Scientist: The target is an exo-alpha-sialidase from the spotted fever group, possibly a single domain of it, and the binder is a 64-residue minibinder.

Target: MLIFSKIGPYPRTWSGILSRSYDRGLTWQKPELLHGILGPARNKPLIYKNNILSPCSRESCIDDFSYIEYSSDLHTWNLSNPILPSNPKIFQKGYRGFIQPTLVSSNLPNKIIMLVRPRKTDALMSTYIHRSISINKGIYWSNLEPVNLLNPDSAIDAINLGDDTLLLAYNRVINHLKSRNILSLAISYDEGLNWYPIVIKNSTYPEGDIEYSNITSEEYSYPAIIIMSPDNNEIHVIYTFNRINLKHKVFQLLPK

Starting binder: MEEFIKSLIESGEILSAVELESNENAKPIALIIRKGDEIYILFVLKYEEDGKTKYKTKLFKEKS

Predicted complex (target, then binder):
């Protein structure tokens, strides 16, 4: 079992850190500092064939961008190209770039899909989640193109359900409201090109999994989504509630 | 399985129904359904391929 993360008090001091467990997380080896490696920005690394792919973001004084750190042996690491939007006008609208990538493998050979969320400075309007693909095992990535999901400058995470149907956890924006008061799932049947969301938590409804809340101050942030279980049919969603509590929802994918 | 989904829609309480923006060849529907003490999320994509109507479905059951 591996923990791969970053350590440091400031973004410019961050460095990758790796630790191993041989007893299923009961004890951990001394952490190893990975020189020249920034480590994952937020989302889980992807193990693809014999490589580990770490979704990274570089934050600077000028702009932010995403890239991949990858290794086959956990000792020698390489970087992908910087992953930049096709349309640079987004920078003129008060956005710094696109960060915190989430990676999903495709059943097509060597194909990997990336989704990134916008990072704003002072933009007044929400913008879209963006998509990139790699057709060479995550070594080179296409320019970012928007998908049909507005995002309130907040974290996202995605999985493949095992049949190239993708599932994303994110904060949905309705009527351009910039808030984390709506937690949604979204499904894609076409490798992340088109997405179909459903709200699972809304602060304008009472607390109860799917009912509307009448409290607009509730926040659902930092979603993480994984698929697990004996039959790989349990979907686990974890999120922060009101910056106080960690919430956990489980959905069972039923067979055809 | 189609029979279970049909039964779920006919006998369950629909808590949320969203017919999302469709394109020329696809019509997505998402439903949240309560049946007894159980909550389900149903995604349906109705689409046309080679002049034939086809469907993709994913059904999730909320645990606990």
């Amino acid at each position: 079992m591996l923990i791969f993360s970053k350590i440091g008090p400031y973004p410019r001091t961050w460095s990758g850190i790796l630790s191993r467990s041989y007893d299923r997380g009961l004890t951990w080896q001394k952490p190893e500092l990975l020189h020249g490696i920034l480590g994952p920005a937020r989302n889980k690394p992807l193990i693809y064939k014999n490589n580990i792919l770490s979704p990274c973001s570089r934050e600077s004084c000028i702009d932010d961008f995403s890239y991949i750190e990858y290794s086959s042996d956990l000792h020698t690491w390489n970087l992908s190209n910087p992953i930049l939007p096709s349309n640079p006008k987004i920078f003129q609208k008060g956005y710094r770039g696109f960060i915190q990538p989430t990676l999903v493998s495709s059943n097509l050979p060597n194909k990997i899909i990336m989704l990134v969320r916008p990072r704003k400075t002072d933009a007044l309007m929400s913008t879209y989640i963006h998509r990139s693909i790699s057709i060479n095992k995550g070594i080179y990535w296409s320019n970012l193109e928007p998908v049909n999901l507005l995002n309130p400058d907040s974290a996202i995470d995605a999985i493949n359900l095992g049949d190239d149907t993708l599932l994303l956890a994110y904060n949905r924006v309705i009527n351009h409201l910039k808030s984390r008061n709506i937690l949604s799932l979204a499904i894609s049947y076409d490798e992340g090109l088109n997405w179909y969301p459903i709200v699972i938590k809304n602060s304008t409804y009472p607390e109860g999994d799917i009912e509307y809340s009448n409290i607009t101050s509730e926040e659902y942030s930092y979603p993480a989504i994984i698929i697990m279980s004996p039959d790989n049919n349990e979907i686990h969603v974890i999120y922060t509630f009101n910056r106080i509590n960690l919430k956990h929802k489980v959905f069972q994918l039923l067979p055809k | 399985m189609e029979e279970f989904i049909k039964s779920l829609i006919e006998s369950g309480e629909i808590l949320s129904a969203v017919e999302l923006e469709s394109n020329e060849n696809a019509k997505p529907i998402a439903l949240i359904i309560r049946k007894g003490d159980e909550i389900y999320i149903l995604f349906v994509l109705k689409y046309e391929e080679d002049g034939k109507t086809k469907y993709k479905t994913k059904l999730f059951k909320e645990k606990s």

What does the site look like?

Colleague: It is a largely hydrophobic surface of strands and loops. The binder's fourth strand and tail form backbone hydrogen bonds with target Val250, Gln252 and Leu254, while its second and third strands cover target Tyr196 and Ile198. All structures and outcomes here are computed predictions, judged at the interface rather than measured.

Scientist: The starting binder is our baseline. What does Leu31Phe/Phe43Ala do? Leu31 grazes target Ile198, and Phe43, in the third strand, rests against target Ile187 and Ile198.

Colleague: It underperforms in silico. Phe31 has no stable contact, and Ala43 only brushes target Tyr189. Removing the ring at 43 probably uncovers a hydrophobic patch, though neither mutation is isolated.

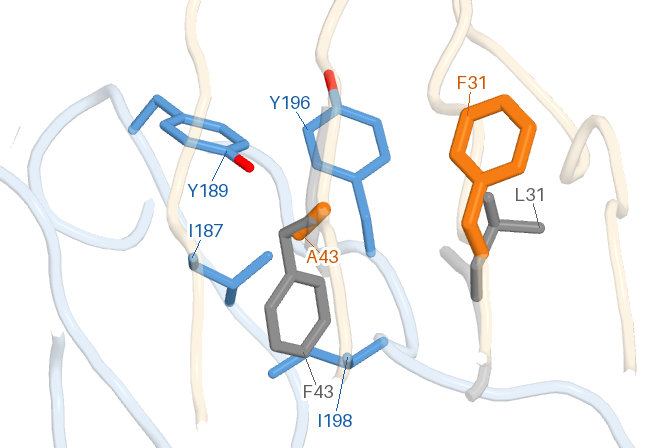
Phe43Ala/Leu31Phe near target Ile187 and Ile198, with old side chains gray, new ones orange and target residues blue. Each close-up shows one of several predicted models, with close polar atoms joined by dashes; the text follows the consensus of the predictions, so the two can differ.

Scientist: And Leu31Ile/Phe43Ile/Lys56Arg/Lys58Val? In the fourth strand, Lys56 touches target Tyr189, while Lys58 lies against target Leu161, Thr165, Ile187 and Leu253 and forms a salt bridge with Asp163.

Colleague: This is computed to be strongly unfavorable, and the binder cannot be placed reliably. One possible cause is that valine lacks both the reach and the charge of Lys58.

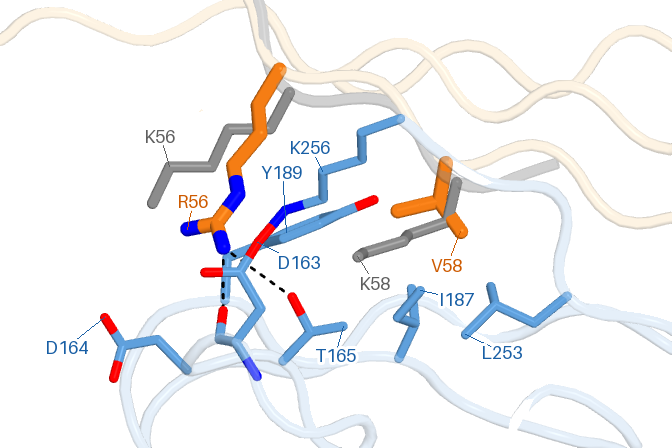
Lys58Val/Lys56Arg near target Asp163, Ile187 and Tyr189.

Scientist: What about Met1Glu/Phe43Tyr/Lys58Leu/Glu62Leu? Met1 touches target Lys256, and fourth-strand Glu62 pairs with target Lys249 and touches Phe251.

Colleague: It underperforms severely in silico, with no dependable pose. Removing the charges behind both salt bridges may contribute.

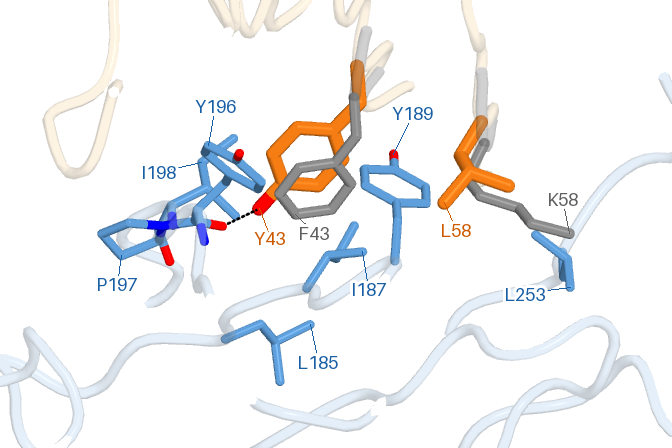
Lys58Leu/Phe43Tyr near target Ile187, Ile198 and Leu253.

Scientist: How does Ala30Asn/Glu62Asp fare? Ala30, in the second strand, touches target Ile198, and the acid facing target Lys249 gets shorter.

Colleague: It outperforms the start by a wide margin in silico and becomes the baseline. Asn30 keeps the Ile198 contact and hydrogen-bonds to the backbone of target Tyr196 and Pro197, while Asp62 retains the salt bridge. An amide satisfying exposed backbone groups is a plausible reason, but either mutation could contribute.

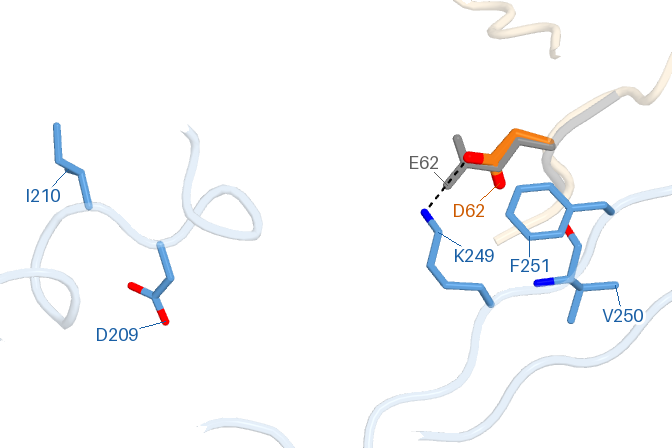
Glu62Asp near target Lys249 and Phe251.

Scientist: Consider Val18Phe/Pro28Leu/Asn30Phe/Phe60Met. Loop residue Val18 meets target Pro197 and Ile198, and second-strand Pro28 meets target Tyr196. Fourth-strand Phe60 sits among target Leu161, Ile235, Phe251 and Leu253.

Colleague: That is computed to be highly unfavorable, leaving the placement uncertain. Phenylalanine cannot make Asn30's side-chain hydrogen bonds, and the added bulk may crowd the interface.

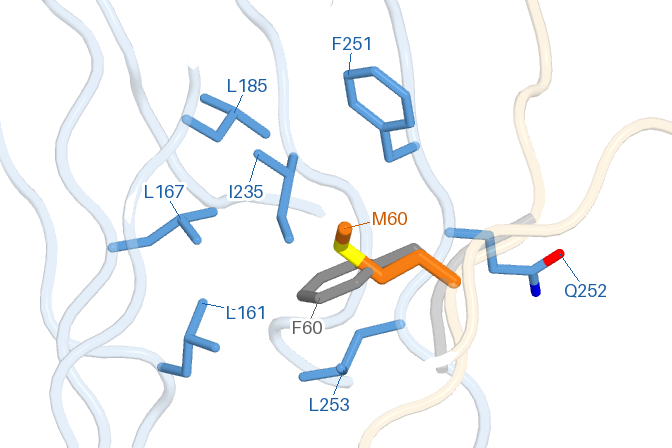
Phe60Met near target Leu161, Ile235 and Phe251.

Scientist: And Asn30Leu/Asp37Asn/Tyr40His/Leu59Tyr? Asn30 bonds to the target backbone, loop residue Asp37 has no regular partner, and Tyr40 and Leu59 touch target Leu254.

Colleague: It greatly underperforms in silico, without a trustworthy pose. Leucine is close to asparagine in size but nonpolar, so lost hydrogen bonds may matter, as may disturbed packing around Leu254.

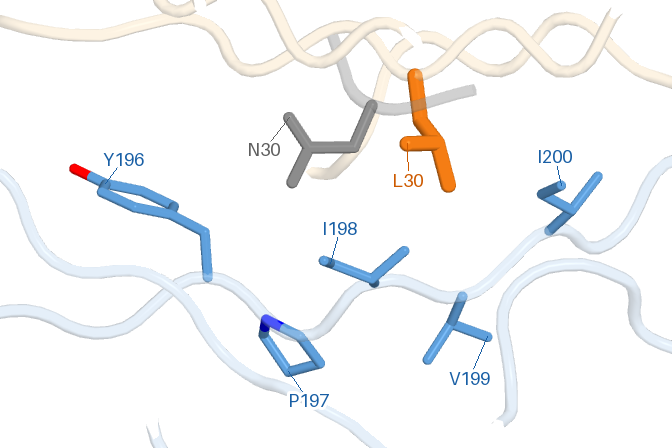
Asn30Leu near target Tyr196, Pro197 and Ile198.

Scientist: What of Pro28Ala/Ser64Asn? Pro28 touches target Tyr196, and terminal Ser64 touches target Lys249 and bonds to the Val250 backbone.

Colleague: The pair is computed to be unfavorable. Ala28 still meets Tyr196 and Asn64 adds a bond to the target His248 backbone, but binder Asn30 trades its backbone partners for target Val199. Proline may help hold the second strand in position.

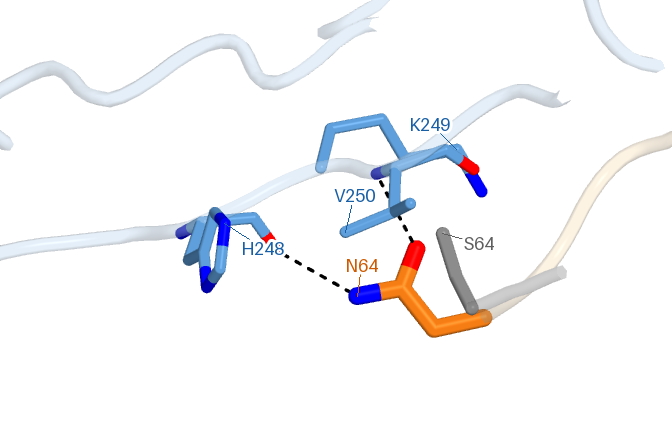
Ser64Asn near target His248, Lys249 and Val250.

Scientist: Take Ser16Ile/Pro28Trp/Ile41Leu/Lys56Ile. First-strand Ser16 skims target Ile198 and Val199, and the others touch target Tyr196, Phe251 and Tyr189, respectively.

Colleague: It underperforms heavily in silico. The mutated positions mostly keep their partners, and Trp28 adds target Pro197, but binder Ile32 and Phe43 lose target Ile200 and Leu167, respectively. These shifts hardly explain so large a drop.

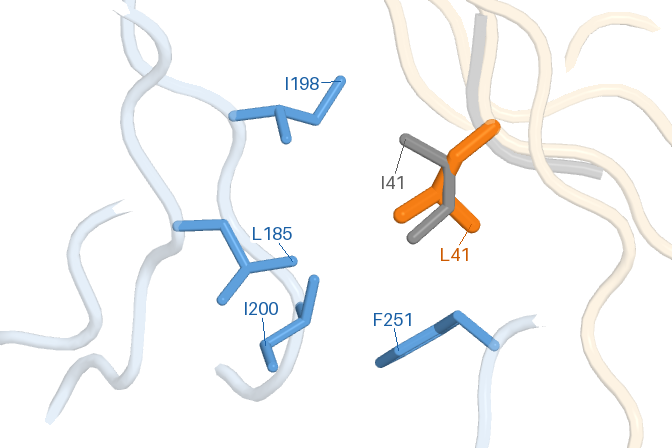
Ile41Leu near target Ile198, Ile200 and Phe251.

Scientist: What happens with Asn30Ala/Asp62Ile? Those residues bond to the target backbone and pair with target Lys249, respectively.

Colleague: It is computed to be very unfavorable. Ala30 still touches target Ile198 and Ile62 touches target Phe251, but the hydrogen bonds and salt bridge vanish. Nonpolar contact apparently cannot replace them.

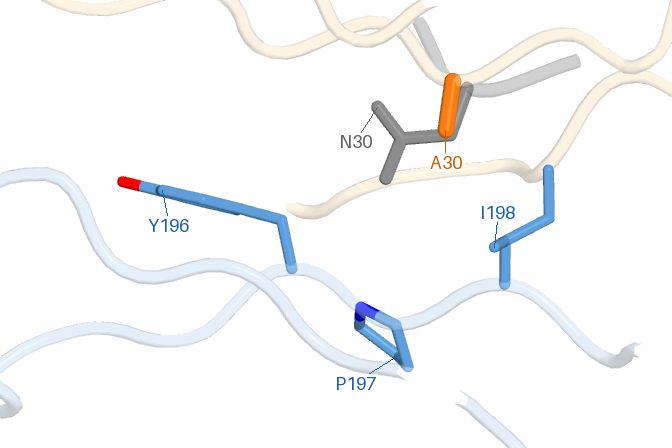
Asn30Ala near target Tyr196, Pro197 and Ile198.

Scientist: And Pro28Phe/Asp62Val, at the positions facing target Tyr196 and Lys249?

Colleague: In silico, it underperforms by a large margin. Phe28 also reaches target Ile187, but Val62 cannot form the salt bridge, and binder Asn30 loses its bond to Tyr196. The polar losses probably outweigh the extra packing.

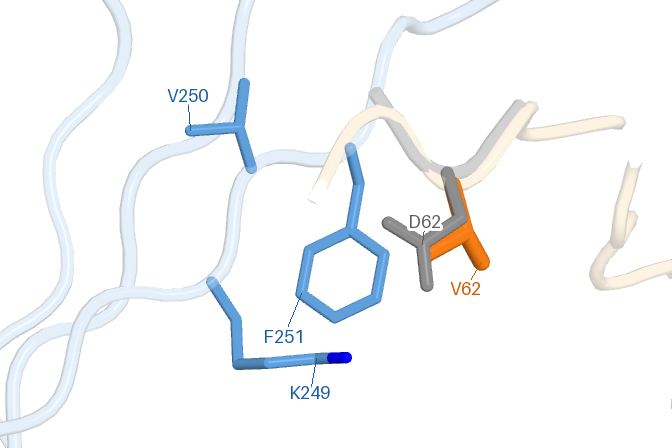
Asp62Val near target Lys249 and Phe251.

Scientist: How about Val18Ile/Leu20Glu/Leu59Val/Ser64Asn? Loop residues Val18 and Leu20 touch target Pro197, Leu59 pairs backbones with target Leu254, and Ser64 bonds to target Val250.

Colleague: This variant outperforms the baseline in silico and replaces it. Ile18 and Val59 preserve the old contacts, Glu20 has no lasting one, and Asn64 adds hydrogen bonds to target Lys249 and the His248 backbone. Binder Phe4 gains target Leu254, and binder Ser16 bonds to target Val199. The added bonds may help, but Ser64Asn also appears in the unfavorable pair with Pro28Ala, so it guarantees nothing.

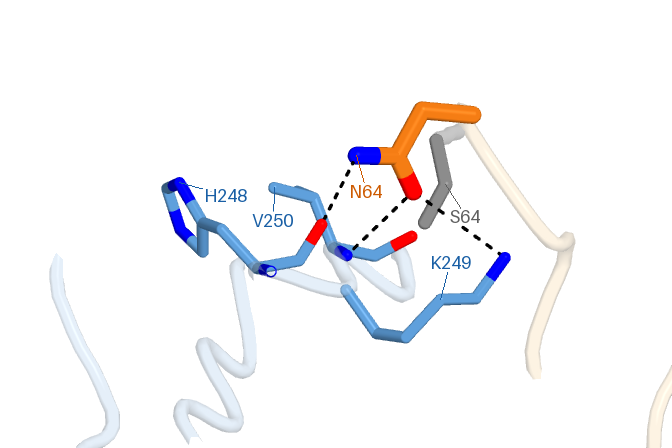
Ser64Asn beside target His248, Lys249 and Val250.

Scientist: What does Ser22Pro/Lys63Leu do? Loop residue Ser22 grazes target Tyr196. In the tail, Lys63 pairs backbones with target Val250 and touches Phe251 and Gln252.

Colleague: It is computed to be neutral, so the baseline stays. Pro22 makes no consistent contact, and Leu63 keeps the same partners, probably because backbone pairing does not need lysine's charge.

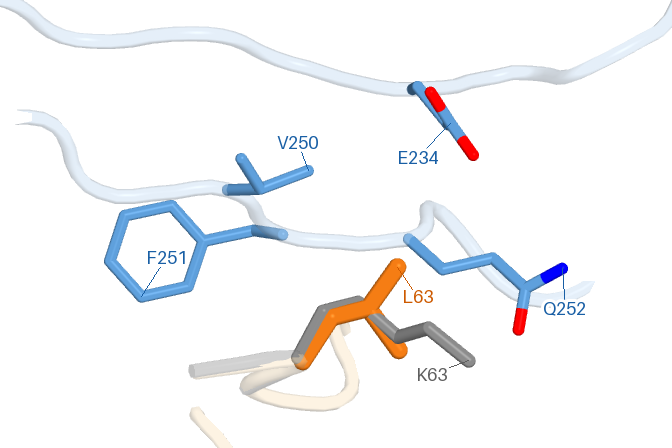
Lys63Leu near target Val250, Phe251 and Gln252.

Scientist: And Ile18Ser/Phe60Tyr/Lys61Ala/Lys63Ile? Ile18 covers target Pro197 and Ile198, Phe60 occupies its hydrophobic pocket, and the lysines pair backbones with target Gln252 and Val250.

Colleague: It underperforms drastically in silico, and no reliable pose emerges. Burying tyrosine's hydroxyl or losing isoleucine's packing could be costly, but the causes cannot be separated.

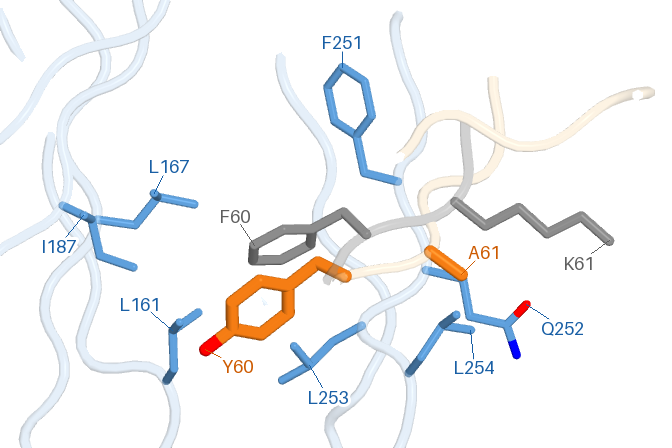
Phe60Tyr/Lys61Ala, laid onto the earlier design's pose, near target Leu161, Phe251 and Gln252.

Scientist: What about Lys56Asp/Phe60Leu? Lys56 touches target Tyr189, and Phe60's neighbors now include target Leu167.

Colleague: It roughly matches the baseline in silico and is not kept. Asp56 still meets Tyr189. Leu60 retains target Ile235, Phe251 and Leu253 but loses Leu161, Leu167 and Gln252, suggesting that a smaller hydrophobe can suffice.

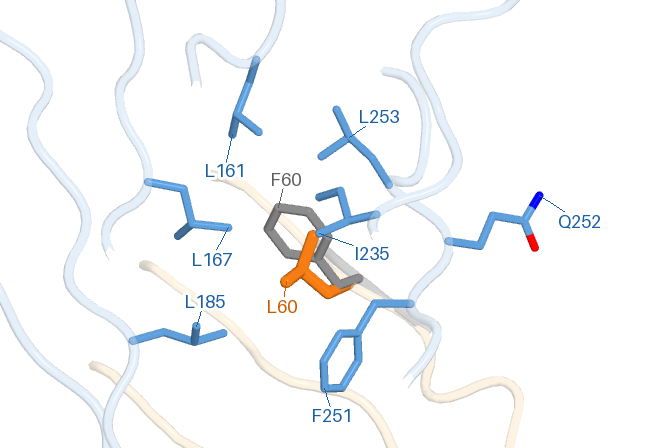
Phe60Leu near target Ile235, Phe251 and Leu253.

Scientist: And Ser22Pro/Lys56Asp together, beside target Tyr196 and Tyr189?

Colleague: The computed result is essentially unchanged, and the baseline stands. Pro22 loses its faint contact and Asp56 keeps Tyr189, so charge at 56 seems unimportant.

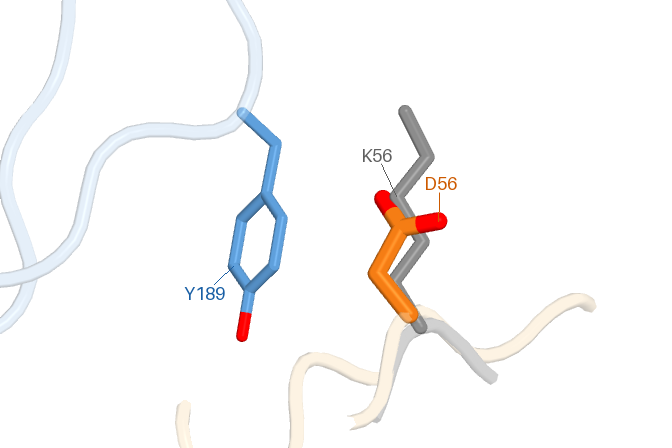
Lys56Asp near target Tyr189.

Scientist: How does Ala17Ile/Phe60Leu fare? First-strand Ala17 brushes target Ile198, and Phe60 fills the pocket by target Phe251.

Colleague: It performs on par in silico and is not carried forward. Ile17 remains peripheral, and Leu60 again holds target Ile235, Phe251 and Leu253, perhaps the essential part of that pocket.

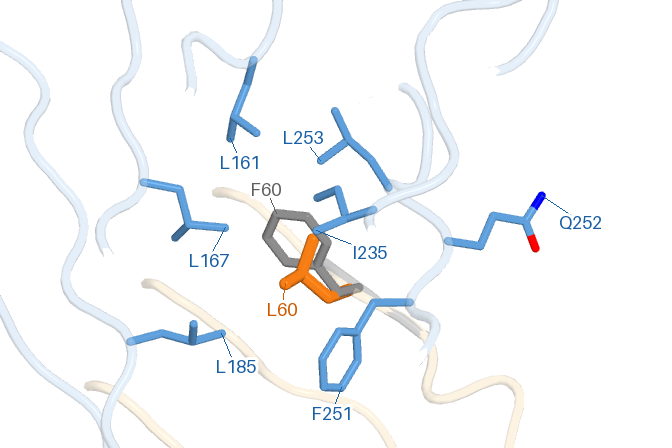
Phe60Leu among target Leu167, Ile235, Phe251 and Leu253.

Scientist: Which design is best overall?

Colleague: The one carrying Val18Ile/Leu20Glu/Ala30Asn/Leu59Val/Glu62Asp/Ser64Asn. It far outperforms the start in silico, with a confidently predicted interface.

Final binder: MEEFIKSLIESGEILSAIEEESNENAKPINLIIRKGDEIYILFVLKYEEDGKTKYKTKVFKDKN

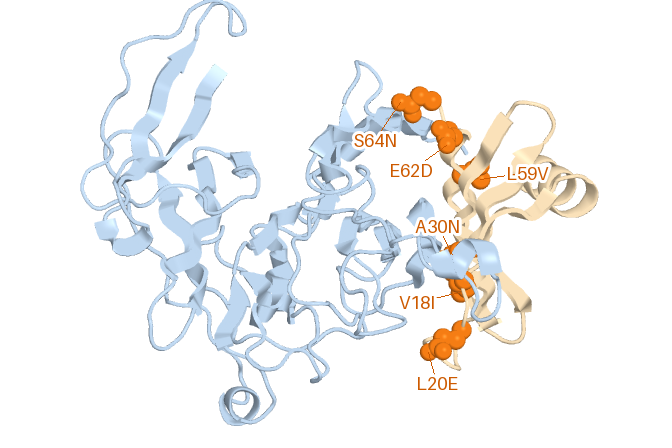
The final complex, with the target pale blue, the binder pale orange and side chains that differ from the start as orange spheres.

Scientist: So what does this target want from a binder?

Colleague: The predictions favor backbone pairing from binder positions 59, 61 and 63 to target Leu254, Gln252 and Val250, beside a hydrophobic face built from binder Ile18, Pro28, Ile32, Phe43 and phenylalanine or leucine at 60. Around it they favor polar anchors: Asn30 for the backbone of target Tyr196 and Pro197, Lys58 for target Asp163, an acid at 62 for target Lys249, and possibly Asn64. The binder's side chains at 17, 22, 56 and 63 appear tolerant.

The predictions disfavor variants that swap the anchors at 30, 58 or 62 for hydrophobes, or that replace Pro28 or Phe43. Because every variant combines mutations, these single-position preferences remain inferences.